# Substitutions in a nanobody modelled against a guanylate cyclase domain protein

The target was a guanylate cyclase domain-containing protein from Methylobacteriaceae.

Target sequence: MAALSAAADEPIPMVKKQALVWFSDVAGFSALSEQLDADGVGDVLRRVIGPQVDEIEAAGGQIDKYMGDGVMAFWLCPGDARLARAVADATGAAERAVARVNEIARREALQIGIRIGLHAGEVAVGDFGGGQRIAFTLVGQVVNAAARYEQYKPKPGARDGAIRLSDTVYGHLPRERRAGFNQDPVAFVDKHDRPFTAYLSHV

Starting nanobody, numbered sequentially along the chain: DVQLVESGGGLVQPGGSLRLSCAASESISSLGAMAWYRQGPGEQRELVAVIYSNGGTNYADSVKGRFTISRDNAKNMVYLLMSNLRPEDTAVYYCNRYLRDPWGQGTQVTVSS

All structures and outcomes described here come from computational predictions, and no affinity was measured.

## Contact residues in CDR3 and CDR2

With methionine in place of Leu99, in the nanobody's CDR3, predicted binding was reduced. The leucine had rested against the target's helical residues Asp43, Arg47 and Glu108, with a hydrogen bond from its backbone to Arg47. The variant could not be placed reliably on the target, so its contacts offered no explanation. Methionine is similarly hydrophobic but unbranched and more flexible, which may have been a drawback in this setting. The starting design remained the template, the best design so far and the basis for the next substitution.

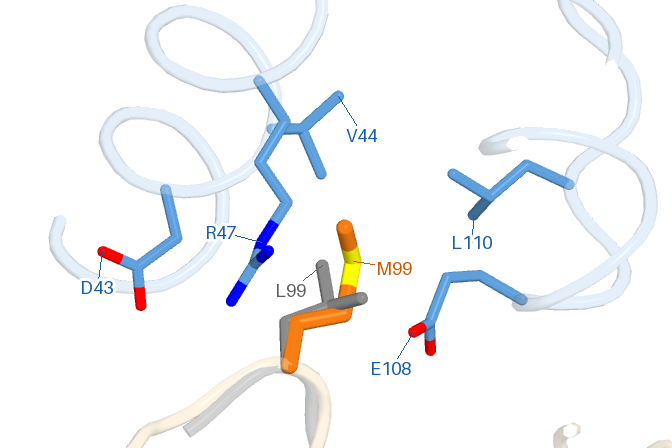
Methionine (orange) in place of the nanobody's Leu99 (gray), with target residues Asp43, Val44, Arg47, Glu108 and Leu110 in blue. In every panel, a dashed line is a polar contact in that particular model; the text follows the consensus of the predictions, so the two can differ.

Phenylalanine in place of Tyr52, in CDR2, was predicted to be damaging. The tyrosine had lain against Gln35 and Leu36 of the target, whereas the variant had no dependable binding orientation. The two side chains differ only by a hydroxyl group, which suggested that the ring alone was insufficient, although no hydrogen bond from that hydroxyl to the target had been identified. Tyr52 was retained.

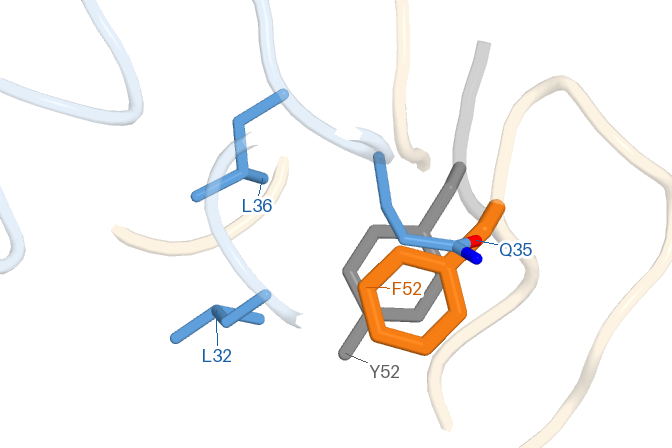
Phenylalanine in place of Tyr52, shown with the target's Leu32, Gln35 and Leu36.

A variant with glutamine in place of Asn58, also in CDR2, was predicted to bind worse. Asn58 had formed a hydrogen bond to the backbone of Ala109, in a target loop. Glutamine carries the same amide on a longer arm and may have been unable to reproduce that geometry, but the modelled complex was too uncertain to show this. The template stayed as it was.

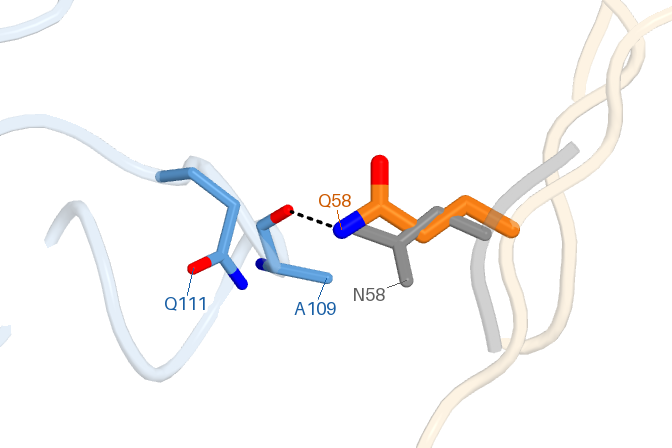
Glutamine in place of Asn58, with target residues Ala109 and Gln111.

## Residues facing the target's Gln35 to Asp37

Leucine in place of Ser53, in CDR2, improved predicted binding. The serine had only grazed the target's Gln35, and the leucine extended this light contact to Leu36 and Asp37. Elsewhere, the backbone of the nanobody's Arg45 gained a hydrogen bond to the target's Arg107. A larger hydrophobic side chain may have covered this edge of the site better, though such faint contacts only partly accounted for the result. This variant became the template.

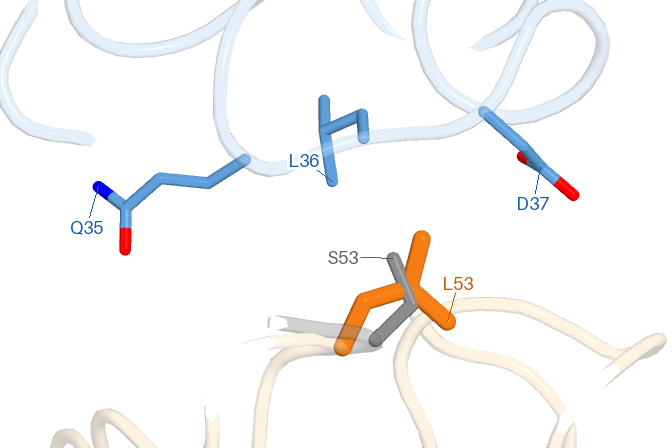
Leucine in place of Ser53, alongside Gln35, Leu36 and Asp37 of the target.

Glutamine in place of Ala33, in CDR1, was predicted to be advantageous. Alanine had scarcely reached the target's Leu36. Glutamine packed against it and formed hydrogen bonds with both the backbone and the side chain of the target's Asp37. The nanobody's Leu53 also settled against Asp37 and gained a main-chain hydrogen bond with the backbone of Gln35, while its Arg100 gained contact with Asp39. Glutamine probably suited this loop because its methylene groups could lie on a hydrophobic residue while its amide reached polar partners. Gln33 was carried forward with Leu53.

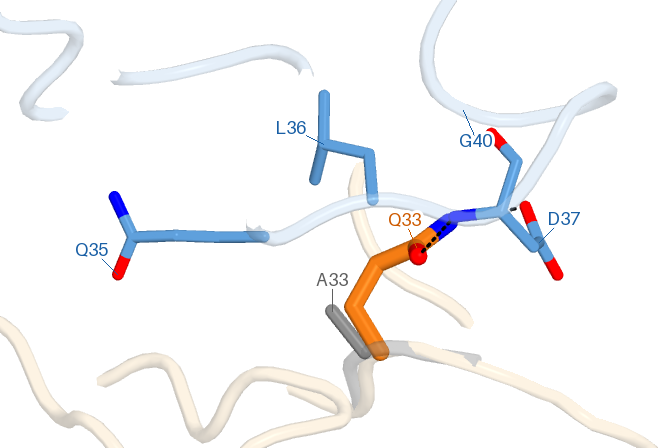
Glutamine in place of Ala33, with the target's Gln35, Leu36, Asp37 and Gly40.

## CDR2 and CDR3 against the target's loops and helices

Predicted binding was sharply reduced by glutamate in place of Asn58. The template's hydrogen bond to the backbone of the target's Ala109 had no identifiable replacement, as the variant did not dock with any certainty. Glutamate has glutamine's extra length, cannot ordinarily donate a hydrogen bond, and brings a negative charge to a site rich in acidic residues. Any of these properties could have contributed. The substitution was discarded.

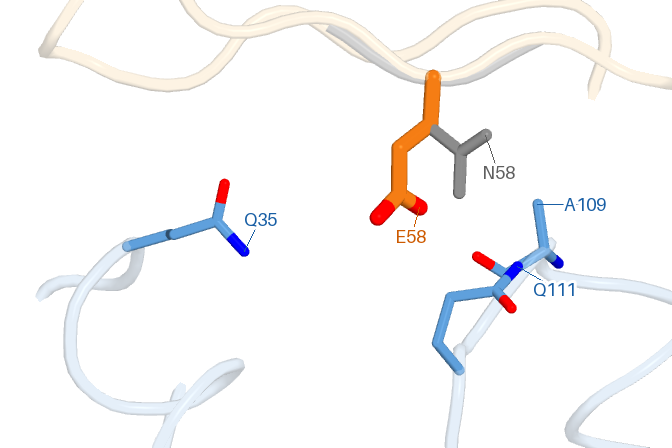
Glutamate in place of Asn58, overlaid on the template's pose, with target residues Gln35, Ala109 and Gln111.

With arginine in place of Tyr98, in CDR3, the nanobody was predicted to bind far worse. The tyrosine had packed against the target's Leu110 and formed a hydrogen bond to the backbone of Glu108. No reliable arrangement emerged for the variant. Although a positive charge might seem attractive near an acidic surface, this position appeared to need a flat, largely nonpolar side chain that could cover a leucine. Tyr98 was kept.

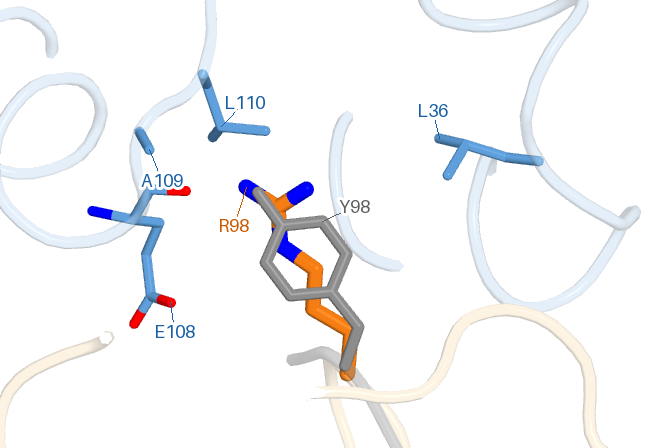
Arginine in place of Tyr98, superposed on the template's pose, with the target's Leu36, Glu108, Ala109 and Leu110.

Serine in place of Tyr52 was predicted to be severely damaging. The template's ring had contacted Gln35 and Leu36 of the target, and without it the position of the nanobody became uncertain. Serine has a hydroxyl but little of tyrosine's reach or surface. Together with the phenylalanine result, this suggested that neither a ring nor a hydroxyl was enough by itself. The template was unaltered.

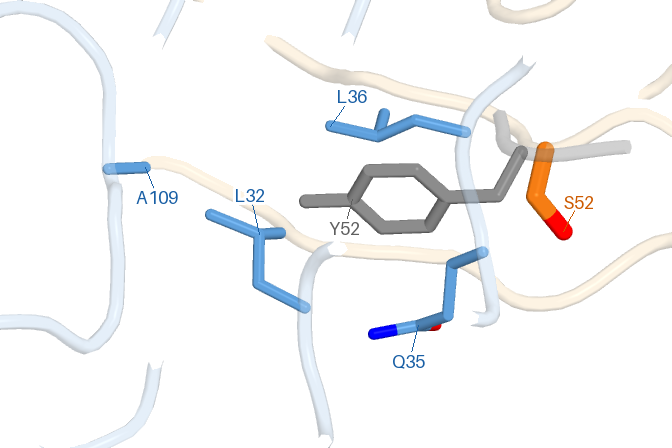
Serine in place of Tyr52, laid onto the template's pose, with target residues Leu32, Gln35, Leu36 and Ala109.

Tryptophan in place of Leu99 greatly reduced predicted binding. Leucine had fitted against the target's Asp43, Arg47 and Glu108 while its backbone bonded to Arg47, but the tryptophan variant gave no trustworthy complex. The rigid indole ring may have been too bulky for the space between these helical residues. The variant was not taken forward.

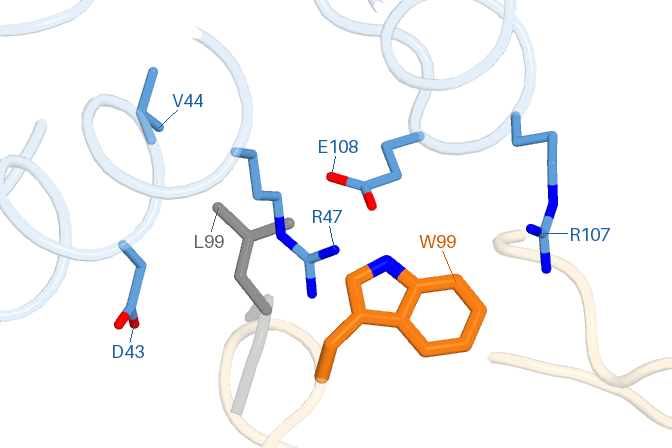
Tryptophan in place of Leu99, with Asp43, Val44, Arg47, Arg107 and Glu108 of the target.

Methionine in place of Leu99, now on the template containing Gln33 and Leu53, was predicted to bind better. It preserved the backbone hydrogen bond to the target's Arg47 and the packing against Arg47 and Glu108, and exchanged contact with Asp43 for contact with Leu110. The nanobody's Leu53 also came to rest on the target's Gln35. A slender, flexible side chain could evidently reach a hydrophobic partner here. Because the same substitution had been unfavorable in the starting design, its benefit depended on the background, perhaps because Gln33 and Leu53 had steadied the pose. Met99 joined the template.

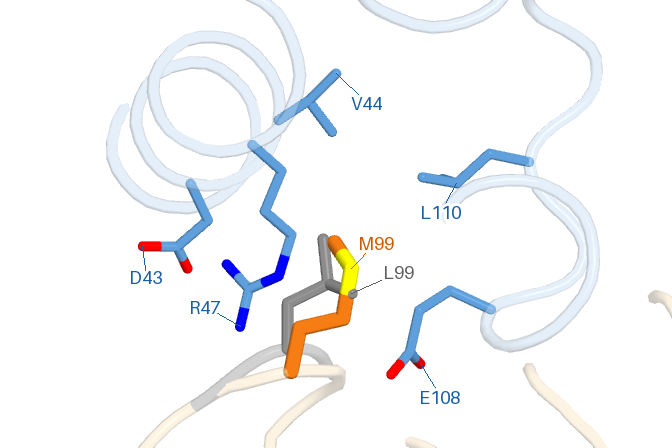
Methionine in place of Leu99, shown with target residues Asp43, Val44, Arg47, Glu108 and Leu110.

A large reduction in predicted binding followed from threonine in place of Tyr52. The tyrosine had still been packing on the target's Gln35 and Leu36, and the variant's orientation could not be established. Threonine's additional methyl group relative to serine leaves it far short of an aromatic ring. Both small residues had cost more against their templates than phenylalanine had, consistent with a main role for the ring and a lesser one for its hydroxyl. Tyr52 again stayed.

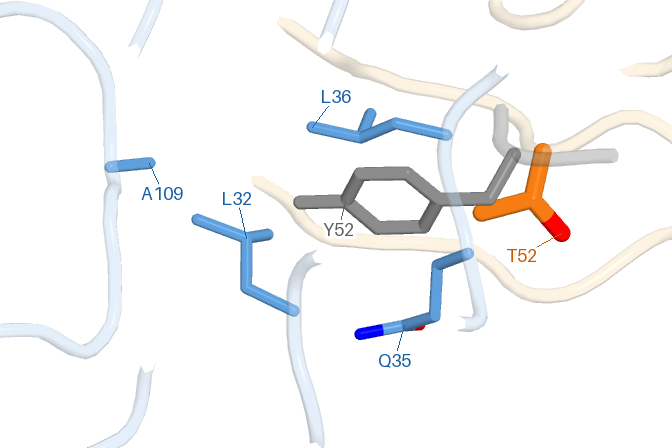
Threonine in place of Tyr52, overlaid on the template's pose, with the target's Leu32, Gln35, Leu36 and Ala109.

## The CDR1 loop

Proline in place of Gly32 was predicted to be highly damaging. The glycine had made only marginal contact with the target's Asp37, and the variant lacked a well-defined binding mode. So small a contact was unlikely to explain the loss. More plausibly, proline restricted the backbone where glycine had allowed it to turn freely, displacing the adjacent Gln33. Glycine was retained.

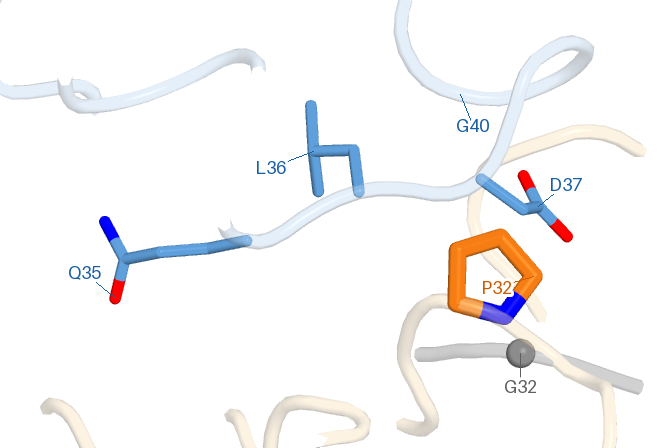
Proline in place of Gly32, superposed on the template's pose, with target residues Gln35, Leu36, Asp37 and Gly40.

The variant with histidine in place of Leu31 was predicted to bind worse. Neither side chain touched the target consistently, but contacts shifted elsewhere. The nanobody's Leu53 lost its packing on the target's Gln35 and Leu36, and its Tyr98 also left Leu36, while Met99 gained contact with the target's Gly40, Asp43 and Val44. The effect was presumably indirect, with Leu31 helping to shape the loops that met the target. The template kept its leucine.

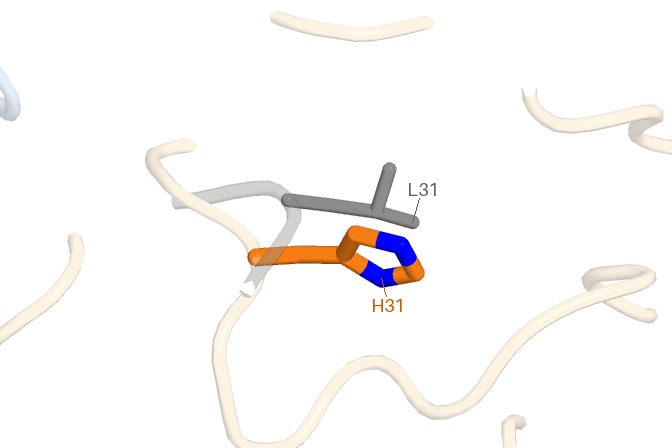
Histidine in place of Leu31, with no target residue near enough to be drawn.

## CDR2 beside the target's Ala109

Predicted binding was improved by tyrosine in place of Asn58. The hydrogen bond to the backbone of the target's Ala109 gave way to packing against that residue. The nanobody's Asn54 gained a hydrogen bond to the backbone of the target's Glu34, while Leu47 lost contact with Ala109 and Leu53 lost its packing on Gln35. The original hydrogen bond was therefore dispensable. A largely nonpolar surface seemed to suit this spot, whereas the flexible polar chains of glutamine and glutamate had not. This variant became the template.

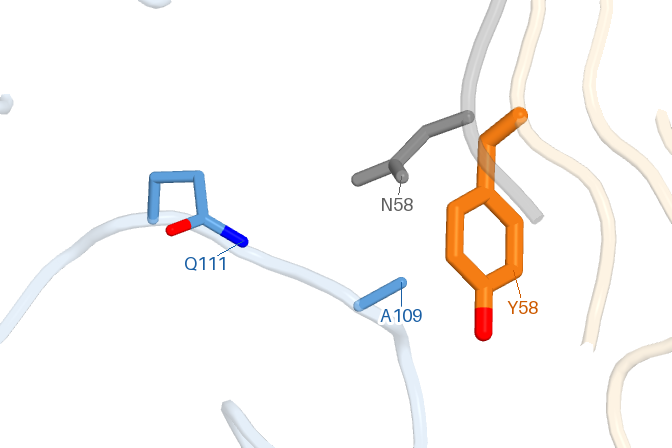
Tyrosine in place of Asn58, with Ala109 and Gln111 of the target.

Isoleucine in place of Tyr58 was predicted to be tolerated, leaving binding essentially unchanged. Where tyrosine had packed on the target's Ala109, isoleucine only brushed Ala109 and Gln111. The nanobody's Leu47 and Leu53 recovered their packing on Ala109 and Gln35, respectively, and Asn54 lost its bond to Glu34. These changes may have offset one another, suggesting that an aromatic ring was not essential here. With no clear gain, the template kept Tyr58.

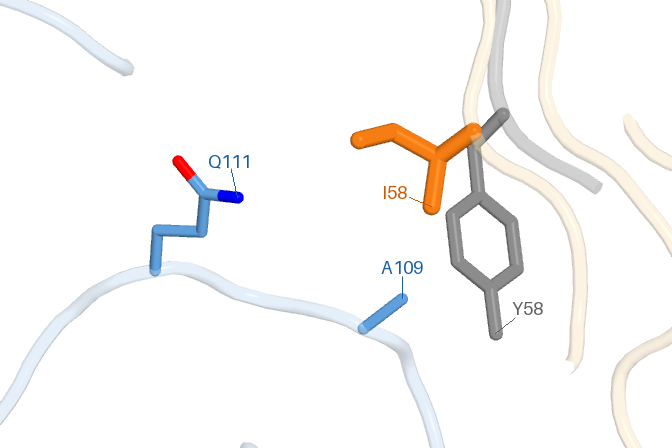
Isoleucine in place of Tyr58, shown with the target's Ala109 and Gln111.

## The resulting interface

The best design overall carried Gln33, Leu53, Tyr58 and Met99. It was predicted to bind far better than the starting nanobody, and its interface was modelled with confidence.

Final sequence: DVQLVESGGGLVQPGGSLRLSCAASESISSLGQMAWYRQGPGEQRELVAVIYLNGGTYYADSVKGRFTISRDNAKNMVYLLMSNLRPEDTAVYYCNRYMRDPWGQGTQVTVSS

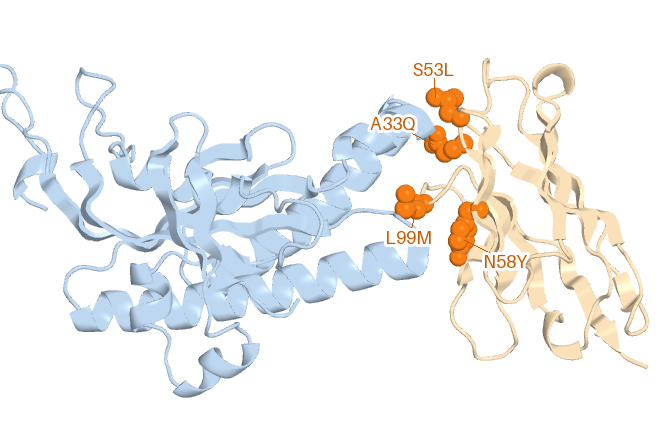
The whole final complex, with the target in pale blue, the nanobody in pale orange and the side chains that differ from the start as orange spheres.

Along the target's Glu34 to Asp37, the predictions favored packing combined with hydrogen bonding. This meant glutamine at nanobody position 33 to engage Leu36 and Asp37, tyrosine at 52 against Gln35, and leucine at 53 over Leu36 and Asp37, with Asn54 bonding to the backbone of Glu34.

Around the target's Arg47 and Glu108 to Leu110, they favored largely nonpolar side chains: tyrosine at nanobody position 98, tyrosine or isoleucine at 58, and methionine at 99 once Gln33 and Leu53 were present. The framework residues Tyr37 and Leu47 also contacted the target's Glu108, and the nanobody's Arg100 formed salt bridges with Asp37, Asp39 and Asp43, although these positions were never varied.

The predictions disfavored removing tyrosine's ring or hydroxyl at nanobody position 52, long flexible polar residues at 58, arginine at 98 and the bulk of tryptophan at 99. They also favored preserving Leu31 and Gly32, which had little or no contact with the target but appeared to hold the contacting residues in place.